Side-chain choices for a minibinder against a tautomerase

This site on a tautomerase from Alphaproteobacteria posed a mixed chemical problem: a strand edge with backbone groups available for hydrogen bonding, a helix bearing both greasy and charged side chains, and a stretch where tryptophans mingled with arginines. The starting design, a 91-residue minibinder, paired its third strand with that edge and laid its second helix along the target's helix.

Target sequence: MPIVRVEIARGVASVEQKKAVIRRMTEVLVEELGRDPDYVFVLIDEVDTDNWGRKGRSLTDLWGEREG

Starting binder: LFFRVYPNPDGSMSADIFRRNKRGREILLARITVQVSKEDAEEDAREAGIDPEEEIFPGGLTRRMVRAFRRTIRKLARVLIAEFGEQLAND

Structure prediction before any mutation:
Amino acid sequence: MPIVRVEIARGVASVEQKKAVIRRMTEVLVEELGRDPDYVFVLIDEVDTDNWGRKGRSLTDLWGEREG
Amino acid sequence: LFFRVYPNPDGSMSADIFRRNKRGREILLARITVQVSKEDAEEDAREAGIDPEEEIFPGGLTRRMVRAFRRTIRKLARVLIAEFGEQLAND
């Protein structure tokens, strides 16, 4: 059964937007992979940017580089 | 916004969502990962009549199934951008 994990920064999304994402992503998996929606799992993981890193740096630091 | 799709060694597939800053650097905003069990992949192959000796990717996926996953995750990325794109860009 397919599992979809969505990682986004904390504070980006409202509850209503998260509900819409879960619904619409479930619909995509049903349509594209023919899966039973009862066995499609969507997880939204809200991550503090201090706890999320890329290229050895936190996203907080990487996002701050736009302060040019 | 834009996204890049890539396979992972464990057989899952991911899309990273980016924007570019003024200096042209790609800033990661979000990640979507799709995992399908080996059992599901094998069942899909049998139903599609795919030759089991076709090239097998990590997680037991055939080339046809990898293409289907790429199409699927691109659609998932568009959903995320449609729902969260303004908030992602404003942060």

All structures and binding effects here were computed, and however reasonable they look, none was measured. Each mutant was made from the running best and compared with it, and mutations always refer to the binder.

1. Arg31Thr with Leu80Lys made predicted binding far weaker. Thr31 kept the strand's backbone hydrogen bond to target Glu7, but Lys80, on the second helix, lost the leucine's packing against target Val6 and Met25. Bringing a charge to that nonpolar patch was the likely cost, although the two mutations were not tested separately.

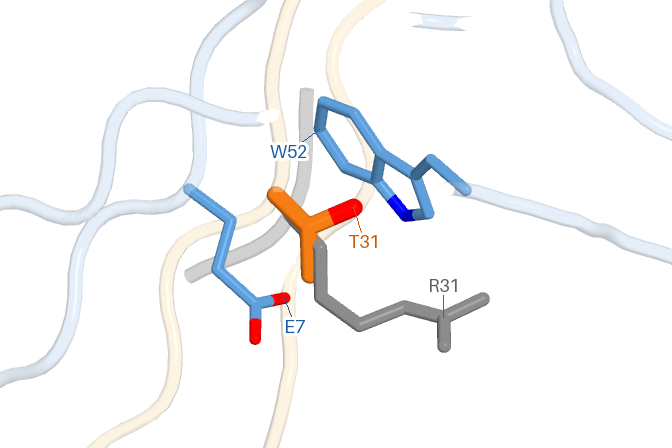
Arg31Thr near target Glu7 and Trp52, with the old side chain gray, the new one orange and target residues blue. Dashes in these pictures mark polar contacts in a single prediction; the discussion ignores those that don't recur across predictions.

2. Leu29Lys with Asp40Glu left predicted affinity about the same. Lys29 rested on target Trp63 as the leucine had, presumably through its methylene groups. On the first helix, Glu40 kept the hydrogen bond to the backbone of target Met1, while its packing moved from target Arg35 to Met1.

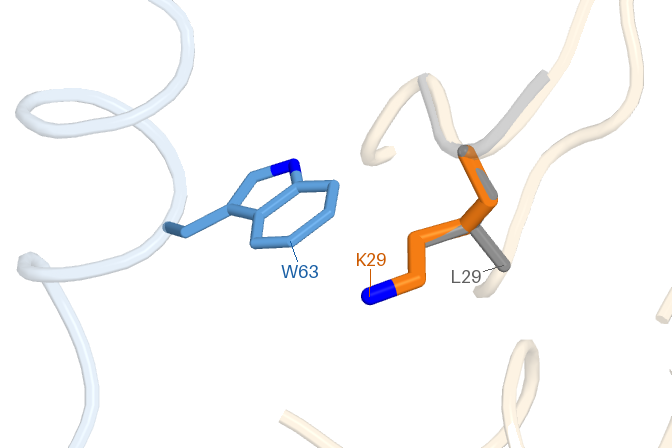
Leu29Lys beside target Trp63.

3. With Leu76Glu and Gln87Val, predicted affinity fell. Leu76 had reached from the second helix to target Val4, Met25 and Val28, whereas glutamate kept only Val28. Val87 lost the glutamine's contact with target Val12 and its hydrogen bond to Gln17. Either a carboxylate among nonpolar groups or the lost glutamine contacts could have been responsible.

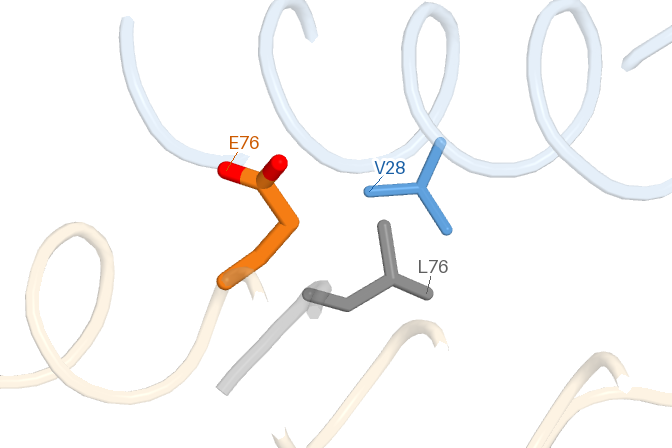
Leu76Glu near target Val28, with the old binder overlaid on the new pose.

4. Arg19Met and Glu26Lys made little difference to predicted binding. On the second strand, Met19 replaced a like-charge encounter with target Arg66 by packing against it. Position 26 lost its backbone hydrogen bond to target Arg54 and now only grazed it. The effects may have cancelled, or both may have been small.

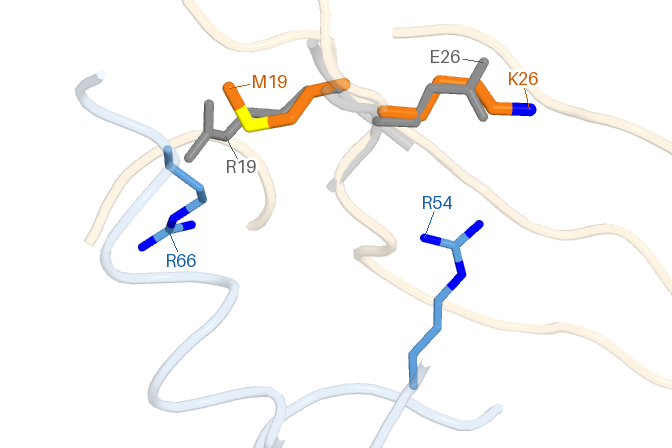
Arg19Met and Glu26Lys with target Arg54 and Arg66.

5. Leu28Phe with Asp91Gln made predicted binding stronger, and this mutant became the running best. On the third strand, Phe28 kept the leucine's contacts with target Trp52 and Arg54 and also reached Leu59, suggesting that the ring filled the space better. At the binder's tail, Gln91 stayed against target Trp63 and added Val12. Either mutation could have supplied the gain.

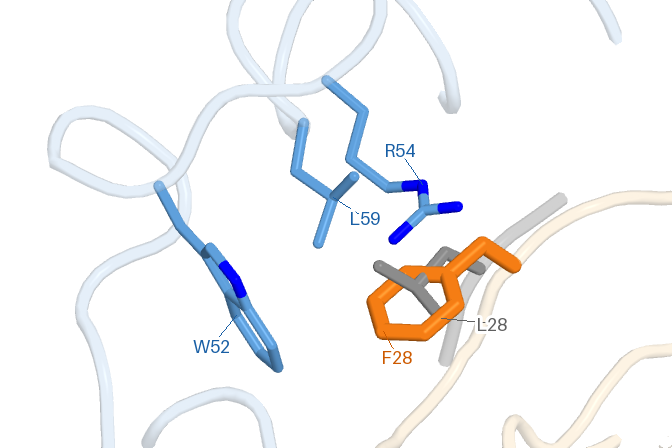
Leu28Phe among target Trp52, Arg54 and Leu59.

6. With Thr72Tyr and Leu76Lys, predicted affinity fell sharply. Thr72 had touched target Glu32, and tyrosine added Val28, Leu29 and Leu33. Lys76 kept the leucine's partners and also reached target Leu29. The wider packing did not explain the loss, but stripping water from a lysine in such greasy surroundings was probably costly, and tyrosine may have crowded the helices.

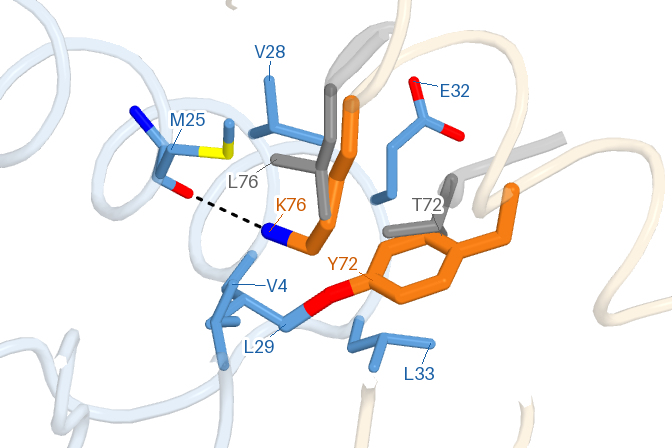
Leu76Lys and Thr72Tyr facing target Val4, Met25, Val28, Leu29, Glu32 and Leu33.

7. Phe28Tyr plus Lys75Ala left predicted binding essentially unchanged. Tyr28 met the same target residues as phenylalanine, so the hydroxyl appeared to be tolerated. Ala75 still touched target Val28 but gave up the lysine's salt bridge to Glu32, suggesting that this bridge was dispensable.

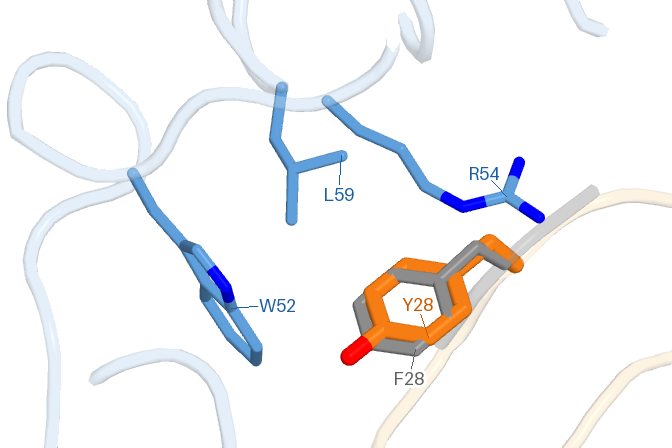
Phe28Tyr among target Trp52, Arg54 and Leu59.

8. After Gln35Ile and Arg71Lys, predicted affinity held steady. Binder position 35 paired with target Ile3 through the backbone, which isoleucine could do as well as glutamine. Lys71 preserved the arginine's positive charge and salt bridge to target Glu32, and also packed against that residue.

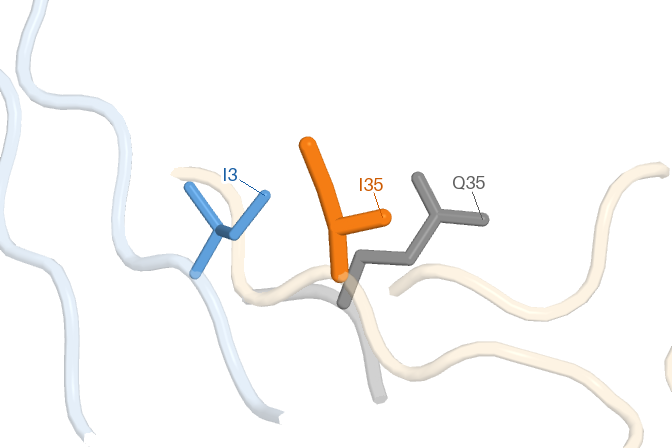
Gln35Ile opposite target Ile3.

9. Asp16Glu with Phe84Lys gave weaker predicted binding. Late in the second helix, Phe84 had nestled among target Ile8, Ala13, Gln17, Lys18 and Val21, while lysine touched only Val12. Glu16 formed a salt bridge to target Arg54 that aspartate had lacked, but the lost hydrophobic packing probably outweighed it.

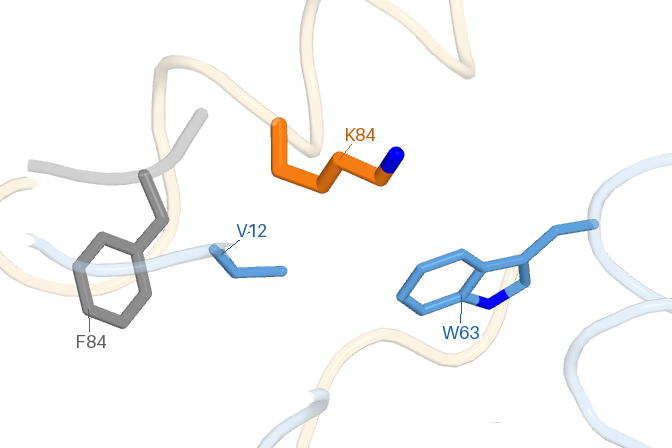
Phe84Lys with target Val12 and Trp63, the old binder superimposed on the new pose.

10. With Phe69Leu and Phe84Leu, predicted affinity rose, and both mutations joined the running best. Leu69 lay against target Leu33 as phenylalanine had. Leu84 retained target Ile8, Ala13 and Gln17 but no longer reached Lys18 or Val21. Elsewhere, binder Asn21 and Arg23 gained contacts with the target's tail. The smaller nonpolar side chains may have fitted more easily, though their own contacts did not explain the gain.

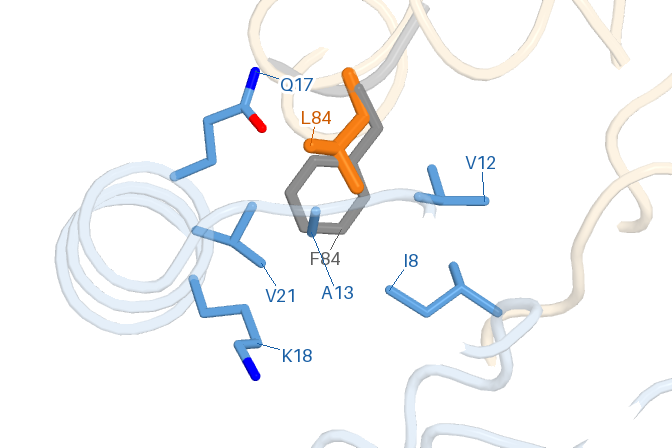
Phe84Leu with target Ile8, Val12, Ala13, Gln17, Lys18 and Val21.

11. Leu80Asn and Gln91Arg produced no clear shift in predicted binding. Leu80 had packed against target Val6, Val21 and Met25, a patch that asparagine merely brushed. Arg91 kept target Trp63 and traded the Val12 and Arg66 contacts for a hydrogen bond to the Gly11 backbone. Unless arginine compensated, position 80 seemed to tolerate a small neutral group better than the lysine of mutant 1.

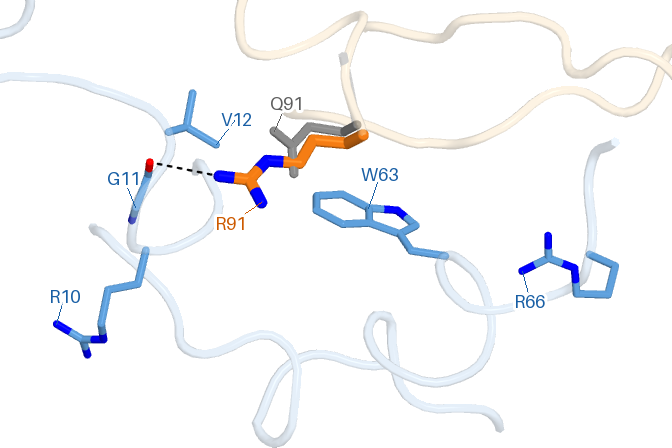
Gln91Arg near target Arg10, Gly11, Val12, Trp63 and Arg66.

12. Asp51Ser with Phe57Tyr left predicted affinity about where it was. Both positions lay in binder loop segments with no lasting target contact before or after, so neither the lost charge nor the added hydroxyl had an obvious way to affect the interface.

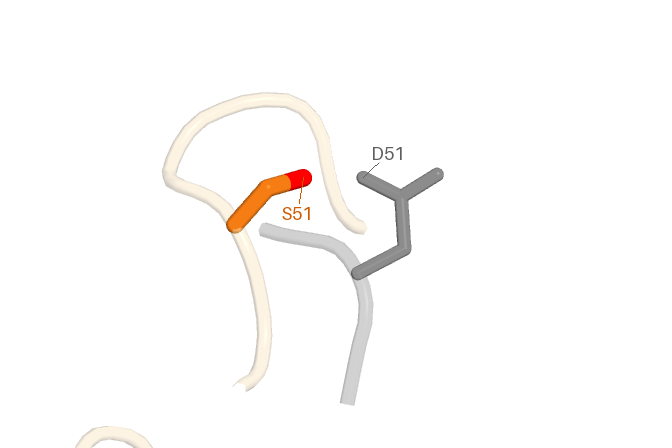
Asp51Ser, with no target residue near enough to draw.

13. For Val34Leu and Gln35Arg, predicted binding was much the same. Val34 had packed against target Val4, while the longer leucine only skimmed Ile3, Val4 and Leu29. The binder's new Arg35 maintained backbone pairing with target Ile3, again suggesting that the side chain here mattered little.

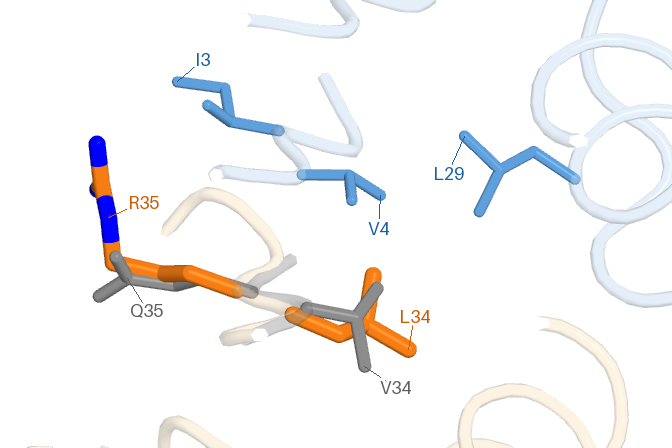
Gln35Arg and Val34Leu beside target Ile3, Val4 and Leu29.

14. Glu43Asn plus Lys75Arg scarcely moved predicted affinity. Position 43, on the first helix, lost a marginal contact with target Arg35. Arg75 kept the lysine's contacts and added a salt bridge to target Glu31. That extra pairing brought no evident benefit, perhaps because water competes well for surface charges.

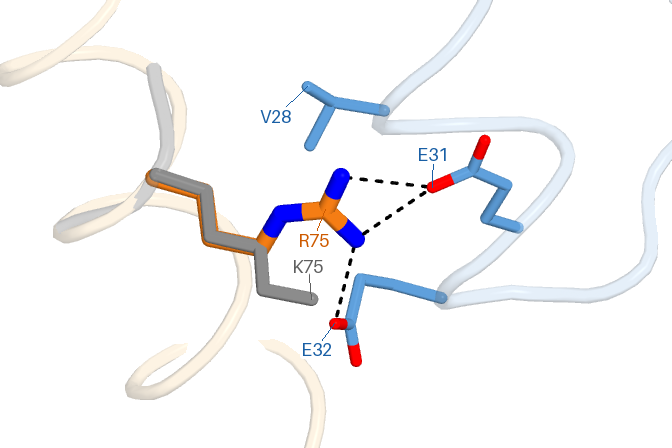
Lys75Arg facing target Val28, Glu31 and Glu32.

15. With Phe18Asp and Arg31Tyr, predicted binding stayed level. Phe18 had only grazed target Arg54, so aspartate had little contact to lose. Tyr31 kept the backbone bond to target Glu7, packed against it, and removed a positive charge from beside Arg54, all without a net gain.

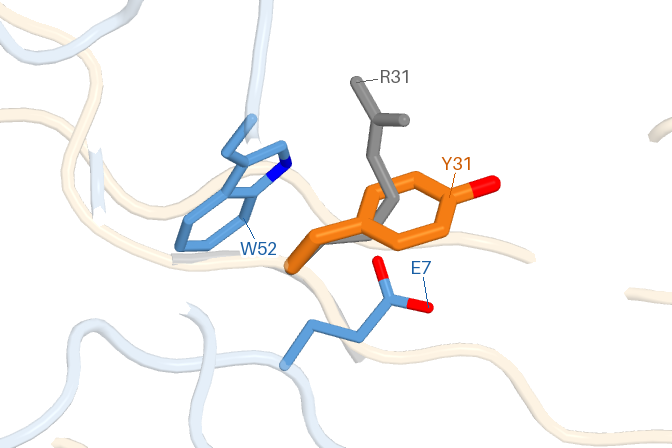
Arg31Tyr near target Glu7 and Trp52.

16. Gln35Val and Lys75Asn had no appreciable effect on predicted affinity. Valine preserved the strand pairing with target Ile3. Asn75 stayed against target Val28 and replaced the salt bridge to Glu32 with a hydrogen bond, another sign that this position did not need a charge.

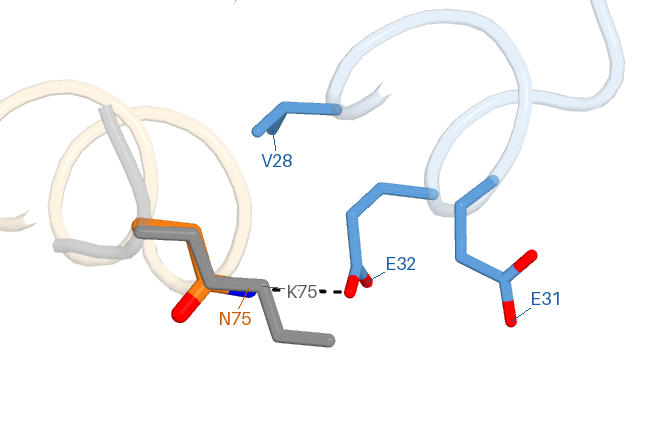
Lys75Asn facing target Val28, Glu31 and Glu32.

17. Arg23Lys with Ile73Val gave similar predicted binding to the running best. Loop residue Arg23 had touched and hydrogen-bonded to target Gly68, and lysine did neither. A contact with the very end of a chain may have been too mobile to contribute much. Position 73 had no persistent target contact in either form.

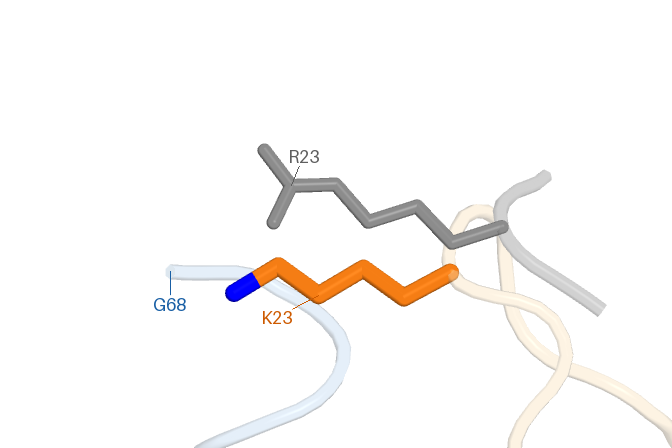
Arg23Lys near target Gly68.

18. Leu69Trp with Val79Asn made predicted binding weaker. Trp69 still met target Leu33, gaining no partner for its extra bulk. Val79 had packed against target Arg24 and Met25, whereas asparagine made only glancing contact with Arg24 and Val28. The lost packing, asparagine's poor helix propensity or the large indole could each have contributed.

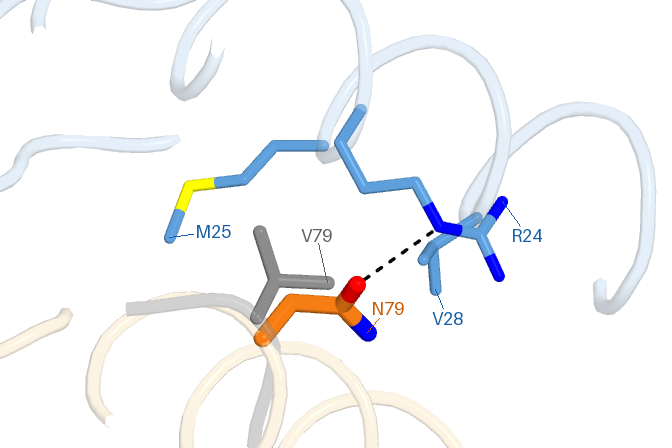
Val79Asn beside target Arg24, Met25 and Val28.

The overall best was mutant 10, carrying Leu28Phe, Phe69Leu, Phe84Leu and Asp91Gln. Its predicted binding was far stronger than that of the starting design, and its interface was modelled with confidence.

Final binder: LFFRVYPNPDGSMSADIFRRNKRGREIFLARITVQVSKEDAEEDAREAGIDPEEEIFPGGLTRRMVRALRRTIRKLARVLIAELGEQLANQ

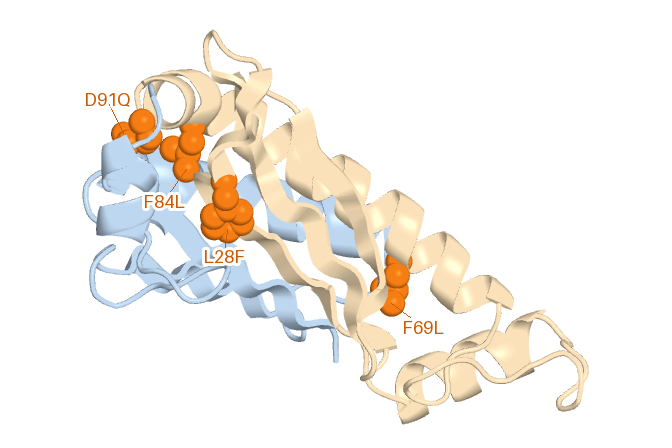
The final complex, with the target pale blue, the binder pale orange and side chains that differ from the start as orange spheres.

Taken together, the predictions favored a binder that paired with the target's strand edge and covered the neighboring hydrophobic surface with a helix. Binder positions 31, 33 and 35 bonded through their backbones to target Glu7, Arg5 and Ile3, with position 35 accepting varied side chains. An aromatic ring at binder position 28 suited target Trp52, Arg54 and Leu59, and glutamine or arginine served at 91, against target Trp63.

On the binder's helix, the favored face was aliphatic: leucine at 69 against target Leu33, at 76 against Val4, Met25 and Val28, and at 84 against Ile8 and Ala13, with valine at 79 and an uncharged residue at 80. The predictions argued against either charge at 76, lysine at 80 or 84, and tryptophan at 69 combined with asparagine at 79, while salt bridges from position 75 seemed optional. Because every mutant carried two mutations, these single-position preferences remained inferences.